The target is the acyl-coenzyme A thioesterase THEM4 from Actinomycetota, possibly a single domain of it. The site is a surface of strands and loops, and the binder is a helical miniprotein of 88 residues.

Target sequence: MKVLDNAQWGFESNCFVCERANPQGLRVPFAHDEARHVVVATFSLGPEFSGAPNFVHGGIVSAILDEAMAWAAIAIGGAFAVTSELSVRFERPVRVDRSYRVEAALLDTDTTAIHAEASIVDAKDRVCATATSTLVPLNATQAADATGTEVVGADGAFLRPTRT

Starting binder: NLFKLAEKNFSSFERQFFRPLLNTYELLKEKIEKKEKKGGENLEEKKKEAEELKKFLKEFIEKVKKGEKIDFKKADKVFFKAMEVLFQ

Co-folded model of the target and the binder:
């Protein structure tokens, strides 16, 4: 299992979902389970992230799912990409101060987009939320615009070619 | 419960490392209980990991109470090992 963080890309991250140093964020620590080809994390959130008092806000649940799928695009798909579409289905409440896990995987991709799926599951293995997304790989110019610096990594293979 | 204890008594930086450990421990306990009733693979490894994680959580709490420094590099190693065992 391999730890996922932004330190290796040459920019400083303040990501609301995953960045451990952001004191106002969710601080969800993601990892790549290479054997299963999934991105995983465990989390529990306090009442400061609630909608209804006992429930984590649905928008916060959505942000965790979106981030997991974005990490799947990076770790599994080899692409620095941004979400163009996000669809979330809520099936069971995610409660404050309860323990959950999230998993994300890639679906079949085409030449222009990455498709991903994710789910949040409670301690009793009951599905609480599911999501799908479409992610669009960035080229070097787009990635530099998004991060404020040149994004580095695996020989630039991480970034979509500027042509096509 | 221990989530509320941490919210009330730990710094933001301490919570950053404590909550992932506690989350994973709670999930691991539930997984063990389910496997004891219904069977399943890796039960012995999960039990061993749960005991190690529980011990580390207790040490973490005691160090915070005493105002002692936490070994956060070790906390991360313990956390990711526990996640690996949980997802097996």
């Amino acid at each position: 299992m391999k730890v996922l963080d932004n330190a290796q890309w040459g920019f400083e991250s303040n990501c609301f979902v995953c960045e451990r140093a952001n004191p106002q964020g969710l601080r969800v620590p993601f990892a790549h389970d290479e054997a299963r080809h999934v991105v995983v994390a465990t989390f529990s959130l306090g009442p400061e992230f609630s909608g209804a008092p006992n429930f984590v806000h649905g928008g916060i649940v959505s942000a965790i799912l979106d981030e997991a799928m974005a990490w799947a695009a990076i770790a599994i798909g080899g692409a620095f990409a941004v979400t163009s579409e996000l669809s979330v289905r809520f099936e069971r409440p995610v409660r404050v101060d309860r323990s959950y896990r999230v998993e994300a995987a890639l679906l079949d991709t085409d030449t222009t987009a990455i498709h991903a799926e994710a789910s949040i599951v409670d301690a009793k293995d009951r599905v609480c939320a599911t999501a799908t997304s479409t992610l669009v790989p960035l080229n070097a110019t787009q990635a530099a615009d998004a991060t404020g610096t040149e994004v580095v990594g695996a020989d630039g293979a991480f970034l979509r070619p500027t042509r096509t | 419960n221990l989530f509320k204890l941490a919210e009330k008594n730990f710094s933001s930086f301490e919570r950053q490392f404590f909550r992932p450990l506690l989350n994973t421990y709670e999930l691991l306990k539930e997984k063990i209980e389910k496997k004891e009733k219904k069977g399943g693979e890796n039960l012995e490894e999960k039990k061993k990991e749960a005991e190690e994680l529980k011990k580390f959580l207790k040490e973490f709490i005691e160090k915070v109470k005493k105002g002692e420094k936490i070994d956060f590099k070790k906390a991360d190693k313990v956390f990711f090992k526990a996640m690996e065992v949980l997802f097996q």

All structures and outcomes here are computed, and none is measured in an assay. Substitutions always refer to the binder, and each design is compared with its parent, the best design so far.

Problem. What do S12E, L22Q and E26P, all in helix 2, do to the starting binder?

Solution. Predicted affinity falls sharply, and no reliable pose emerges. The parent's S12 hydrogen-bonds to target R27, while L22 and E26 make little contact. Proline may disrupt the helix, though its effect is not isolated.

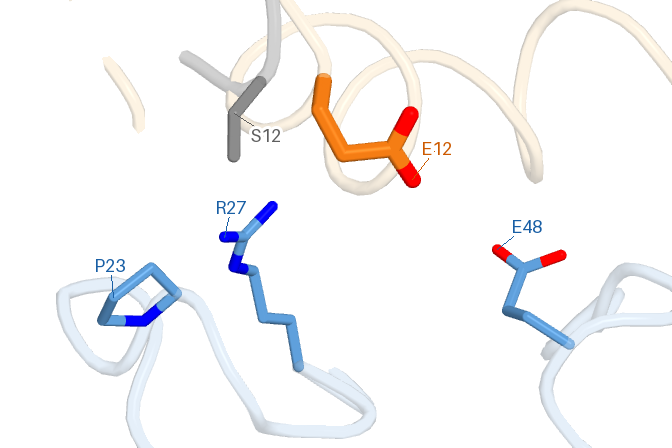
S12E is shown near target P23, R27 and E48, with the old side chain gray, the new one orange and target residues blue. Here and below, any dashes link polar atoms that lie close in one sampled model; the description keeps to bonds found in a majority of the models.

Problem. How do Q16F, P20R and T24R fare in the same helix?

Solution. The design scores far below the parent, with no dependable placement. Originally, Q16 hydrogen-bonds to target R20, P20 rests on target P29, and T24 hydrogen-bonds to target T42. The bulkier replacements may crowd this face.

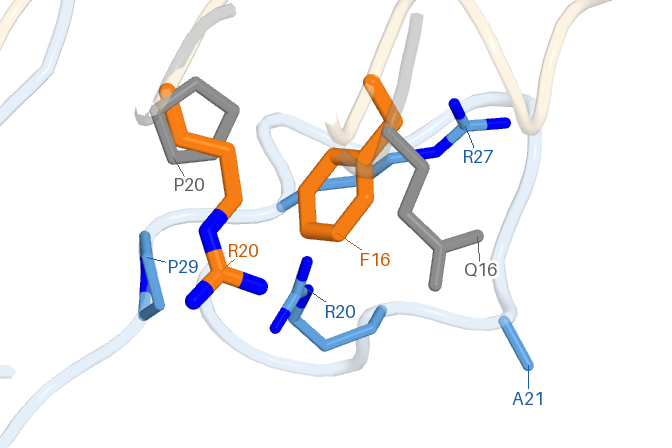
Q16F and P20R, laid onto the parent's pose, appear with target R20, R27 and P29.

Problem. Suppose helix 1 takes F3R and helix 2 takes E26H. What follows?

Solution. This is a much poorer predicted binder, and its pose is uncertain. F3 lies against target S44 and D97, whereas E26 only grazes target S99. Arginine could pair with aspartate, but perhaps the ring's packing matters more.

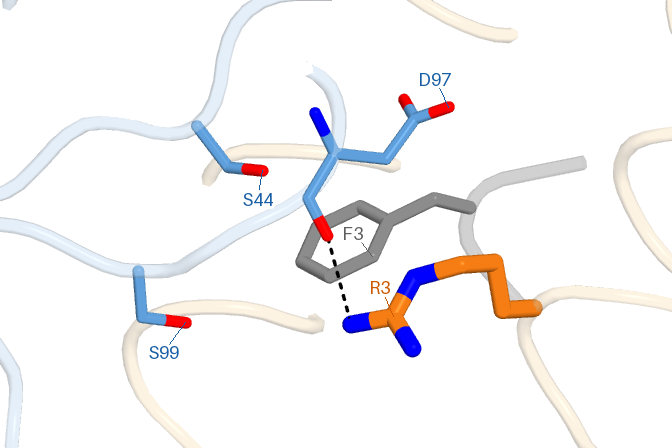
F3R is drawn with target S44, D97 and S99.

Problem. What about F3Q and R19E, with F87L near the end of helix 4?

Solution. The set is predicted to be strongly deleterious, leaving no trustworthy pose. R19 hydrogen-bonds to target S44 and forms a salt bridge with target D97, which glutamate would probably repel. F3 is replaced too, as is F87, which covers target M1, V40, T42, R101 and E103.

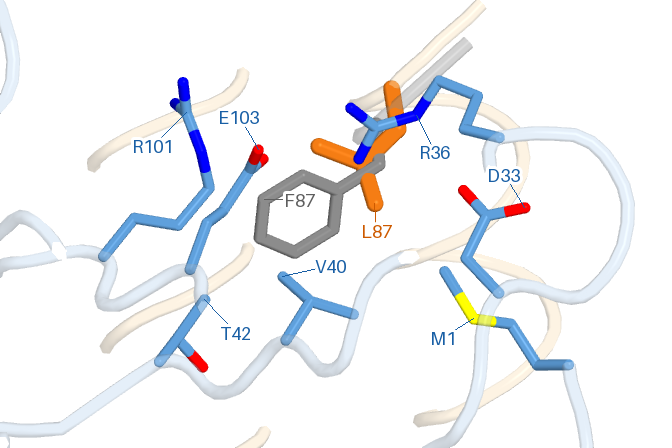
F87L appears among target M1, V40, T42, R101 and E103.

Problem. How does the binder respond to K31F in helix 2 and F79D in helix 4?

Solution. It is predicted to bind far more weakly, without a settled pose. K31 sits near the like-charged target R101 but pairs with target D125, and F79 rests on target P29. Neither new side chain seems suited to those partners.

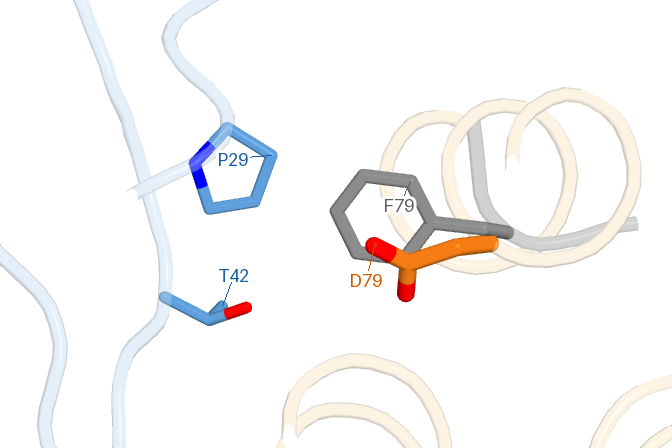
F79D is shown beside target P29 and T42.

Problem. What happens with E30I and K34H, farther along helix 2?

Solution. Predicted affinity falls, and the placement is unreliable. The parent's E30 and K34 form salt bridges with target K124 and D125, respectively. Isoleucine and a mostly neutral histidine would probably forfeit that charge matching.

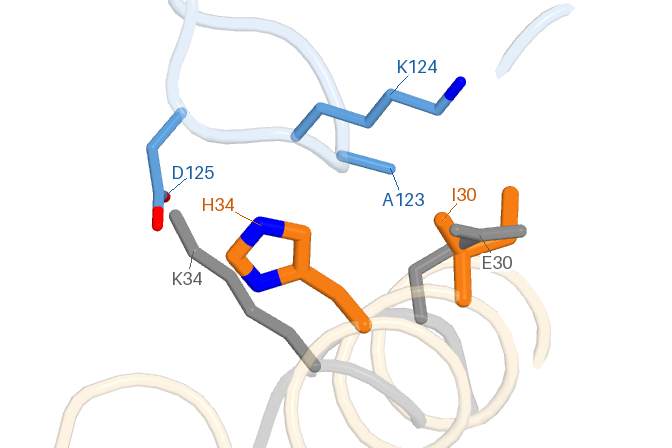
E30I and K34H are drawn with target A123, K124 and D125.

Problem. F3Y, F17W and F87I each replace a phenylalanine. With what result?

Solution. The design scores below the parent, with no convincing pose. F17 originally leans on target R20, while F3 and F87 pack as described above. The old contacts do not reveal which substitution is responsible.

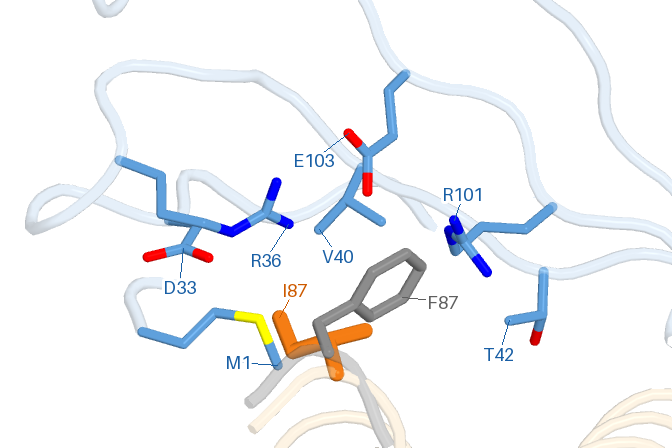
F87I is shown with target M1, V40, T42 and R101.

Problem. Where do E7R in helix 1, R19G and F87D lead?

Solution. They give a poorer predicted binder of uncertain pose. E7R could relieve repulsion from target E48, but glycine removes R19's link to target D97, and aspartate brings charge to the site beside target M1 and V40. Those costs may dominate.

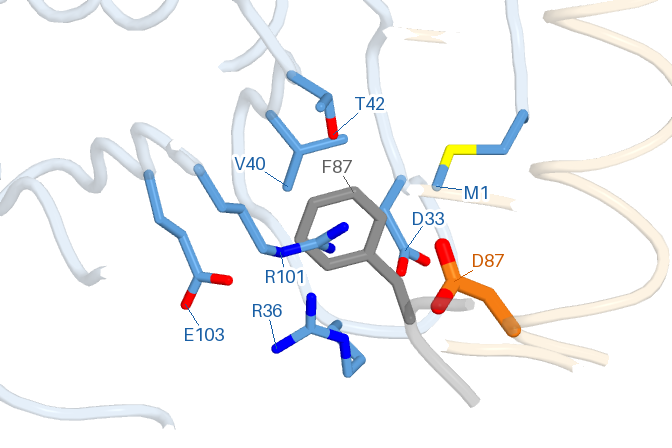
F87D appears near target M1, V40, R101 and E103.

Problem. What do E84Y and F87Q do to helix 4?

Solution. Predicted affinity falls steeply, and the binder cannot be placed with confidence. Both original residues touch target M1. A polar amide may suit position 87's partly nonpolar surroundings badly, although E84Y could share the blame.

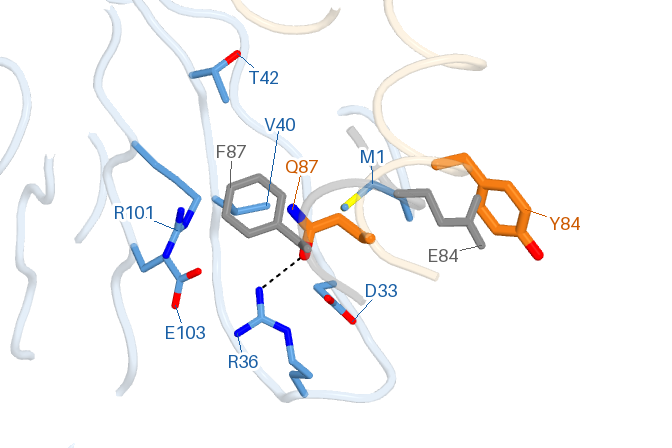
F87Q and E84Y are drawn with target M1, V40, T42 and R101.

Problem. And D76R with M83G, in that same helix?

Solution. The pair is predicted to be highly deleterious, again without a reliable pose. D76 pairs with target R20, which arginine would likely repel. Glycine also strips away the side chain that covers target M1, V40 and T42.

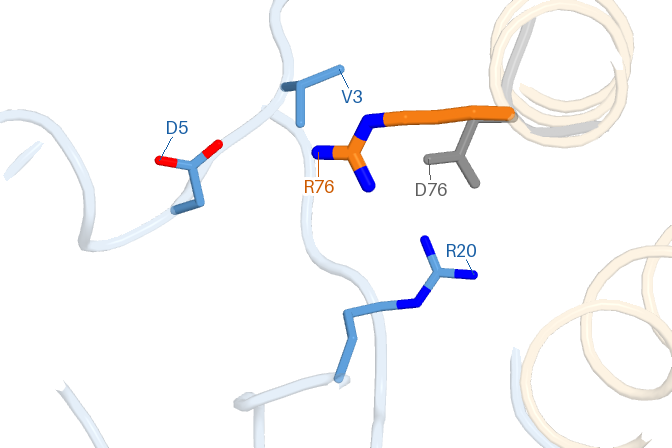
D76R, laid onto the parent's pose, appears with target V3, D5 and R20.

Problem. How do N23A in helix 2 and F80Y in helix 4 fare?

Solution. The design is predicted to bind far more tightly and becomes the parent. N23 touches target T42, F43 and S44, whereas A23 touches F43 and S99, and binder E26 gains a hydrogen bond to target S99. Y80 keeps the packing against target V3 and A31. The smaller alanine may let helix 2 settle better, but neither substitution is tested alone.

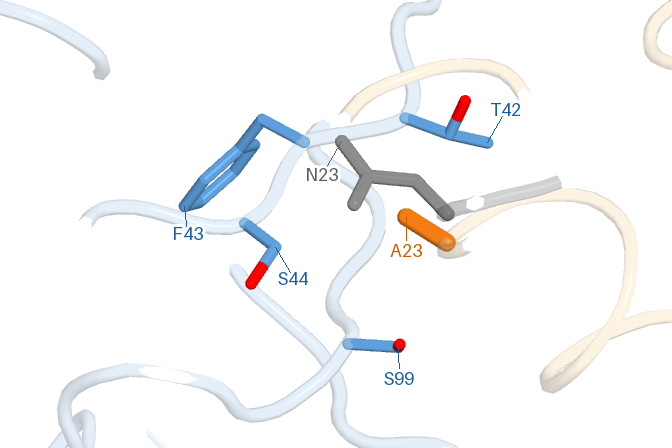
N23A is shown with target T42, F43, S44 and S99.

Problem. What do R19H and E84M do to this parent?

Solution. The result scores far below it. H19 still hydrogen-bonds to target S44, now through its backbone, but loses the salt bridge with target D97. M84 touches target M1 just as E84 does. The missing bridge is the likeliest cause, consistent with the R19E and R19G designs.

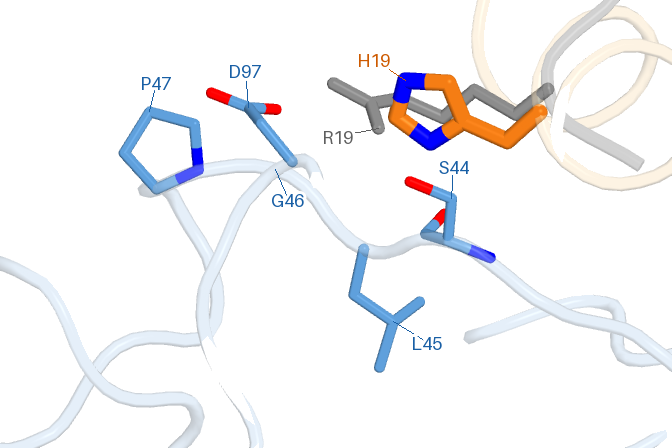
R19H is drawn with target S44, P47 and D97.

Problem. What comes of L27F in helix 2 together with F87M?

Solution. Predicted affinity rises, and both are carried forward. F27 gives up target T42, keeps S99, Y100 and A123, and adds R101, V121 and D122, so a broad ring appears to suit this surface. M87 retains target M1 and R101, trading V40 and T42 for R36. Binder N1 also gains a hydrogen bond to the backbone of target D97. The credit cannot be divided.

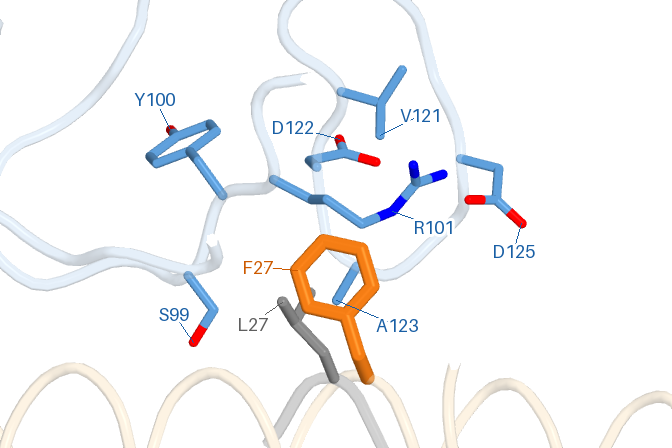
L27F appears against target S99, Y100, R101, V121, D122 and A123.

Problem. How do E7K, D76N and F79V compare with the parent?

Solution. They make a poorer predicted binder. K7 escapes the like-charge clash with target E48 and D97 but only brushes target P47, where E7 packs. N76 reduces the salt bridge with target R20 to a hydrogen bond, and V79 loses steady contact with target P29. These losses may outweigh the charge relief and small packing gains elsewhere.

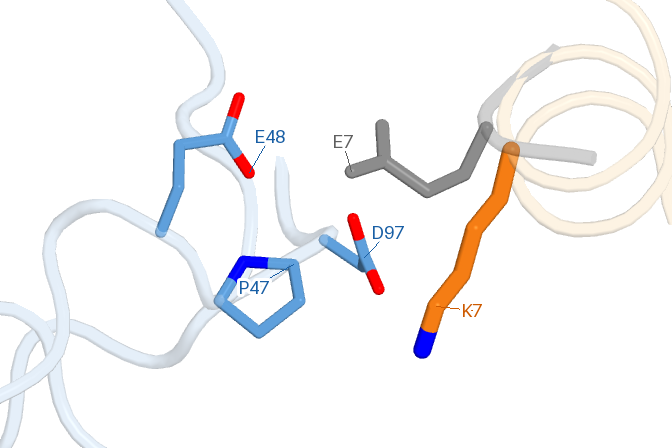
E7K is shown near target P47, E48 and D97.

Problem. What about F13Q and F17Y in helix 2, with M83L?

Solution. The set is predicted to be beneficial, and this design becomes the parent. F13 only grazes target R27, and Q13 makes no lasting contact. Y17 still leans on target R20, while L83 keeps target M1 and V40 but releases A41 and T42. The contacts do not explain the gain.

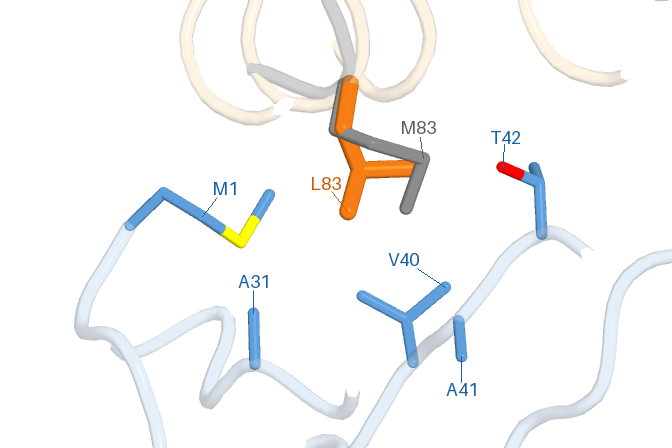
M83L is drawn with target M1, V40, A41 and T42.

Problem. What if Q16S accompanies the reversion L83M?

Solution. The pair is predicted to be neutral, so the parent stays. S16 still touches target R27 but loses Q16's hydrogen bonds to target R20 and R27. Binder Y17 gains one to target R20, and M83 recovers target A41 and T42. The changes may offset one another.

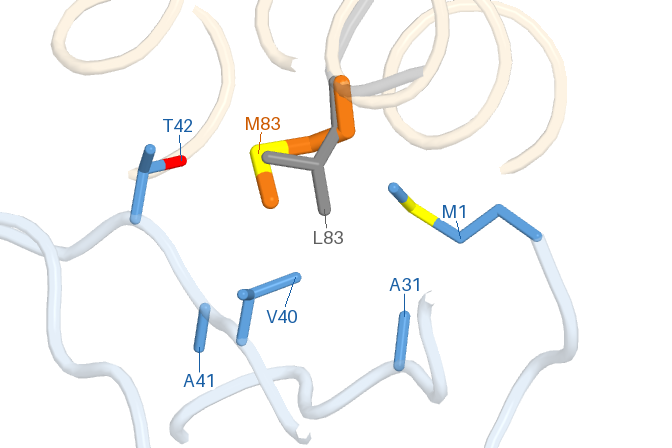
L83M appears with target M1, V40, A41 and T42.

The best design carries F13Q, F17Y, N23A, L27F, F80Y, M83L and F87M. It is a far better predicted binder than the start, with a confidently modelled interface.

Final binder: NLFKLAEKNFSSQERQYFRPLLATYEFLKEKIEKKEKKGGENLEEKKKEAEELKKFLKEFIEKVKKGEKIDFKKADKVFYKALEVLMQ

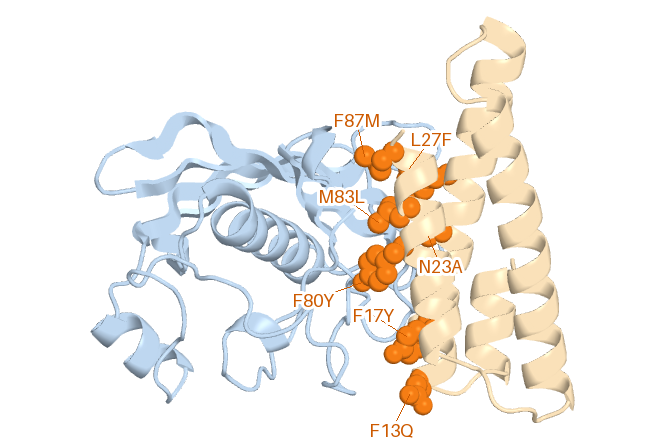
The final complex shows the target in pale blue, the binder in pale orange and side chains that differ from the start as orange spheres.

For this target, the predictions favor a closely fitted helix 2, with a small residue at binder position 23 against target F43 and S99, and a broad ring at 27 across target S99 to R101 and V121 to A123. They favor aromatic residues at binder positions 3, 17, 79 and 80, and leucine or methionine at 83 and methionine at 87 beside target M1 and V40. They also favor matched charges: above all binder R19 with target D97, along with binder D76 with target R20, and binder K31 and K34 with target D125.

The predictions disfavor reversing or removing those charges, crowding positions 16, 20 and 24, putting proline at 26, and placing glycine at 83 or polar residues at 79 and 87. Because substitutions always come in groups, each preference remains an inference.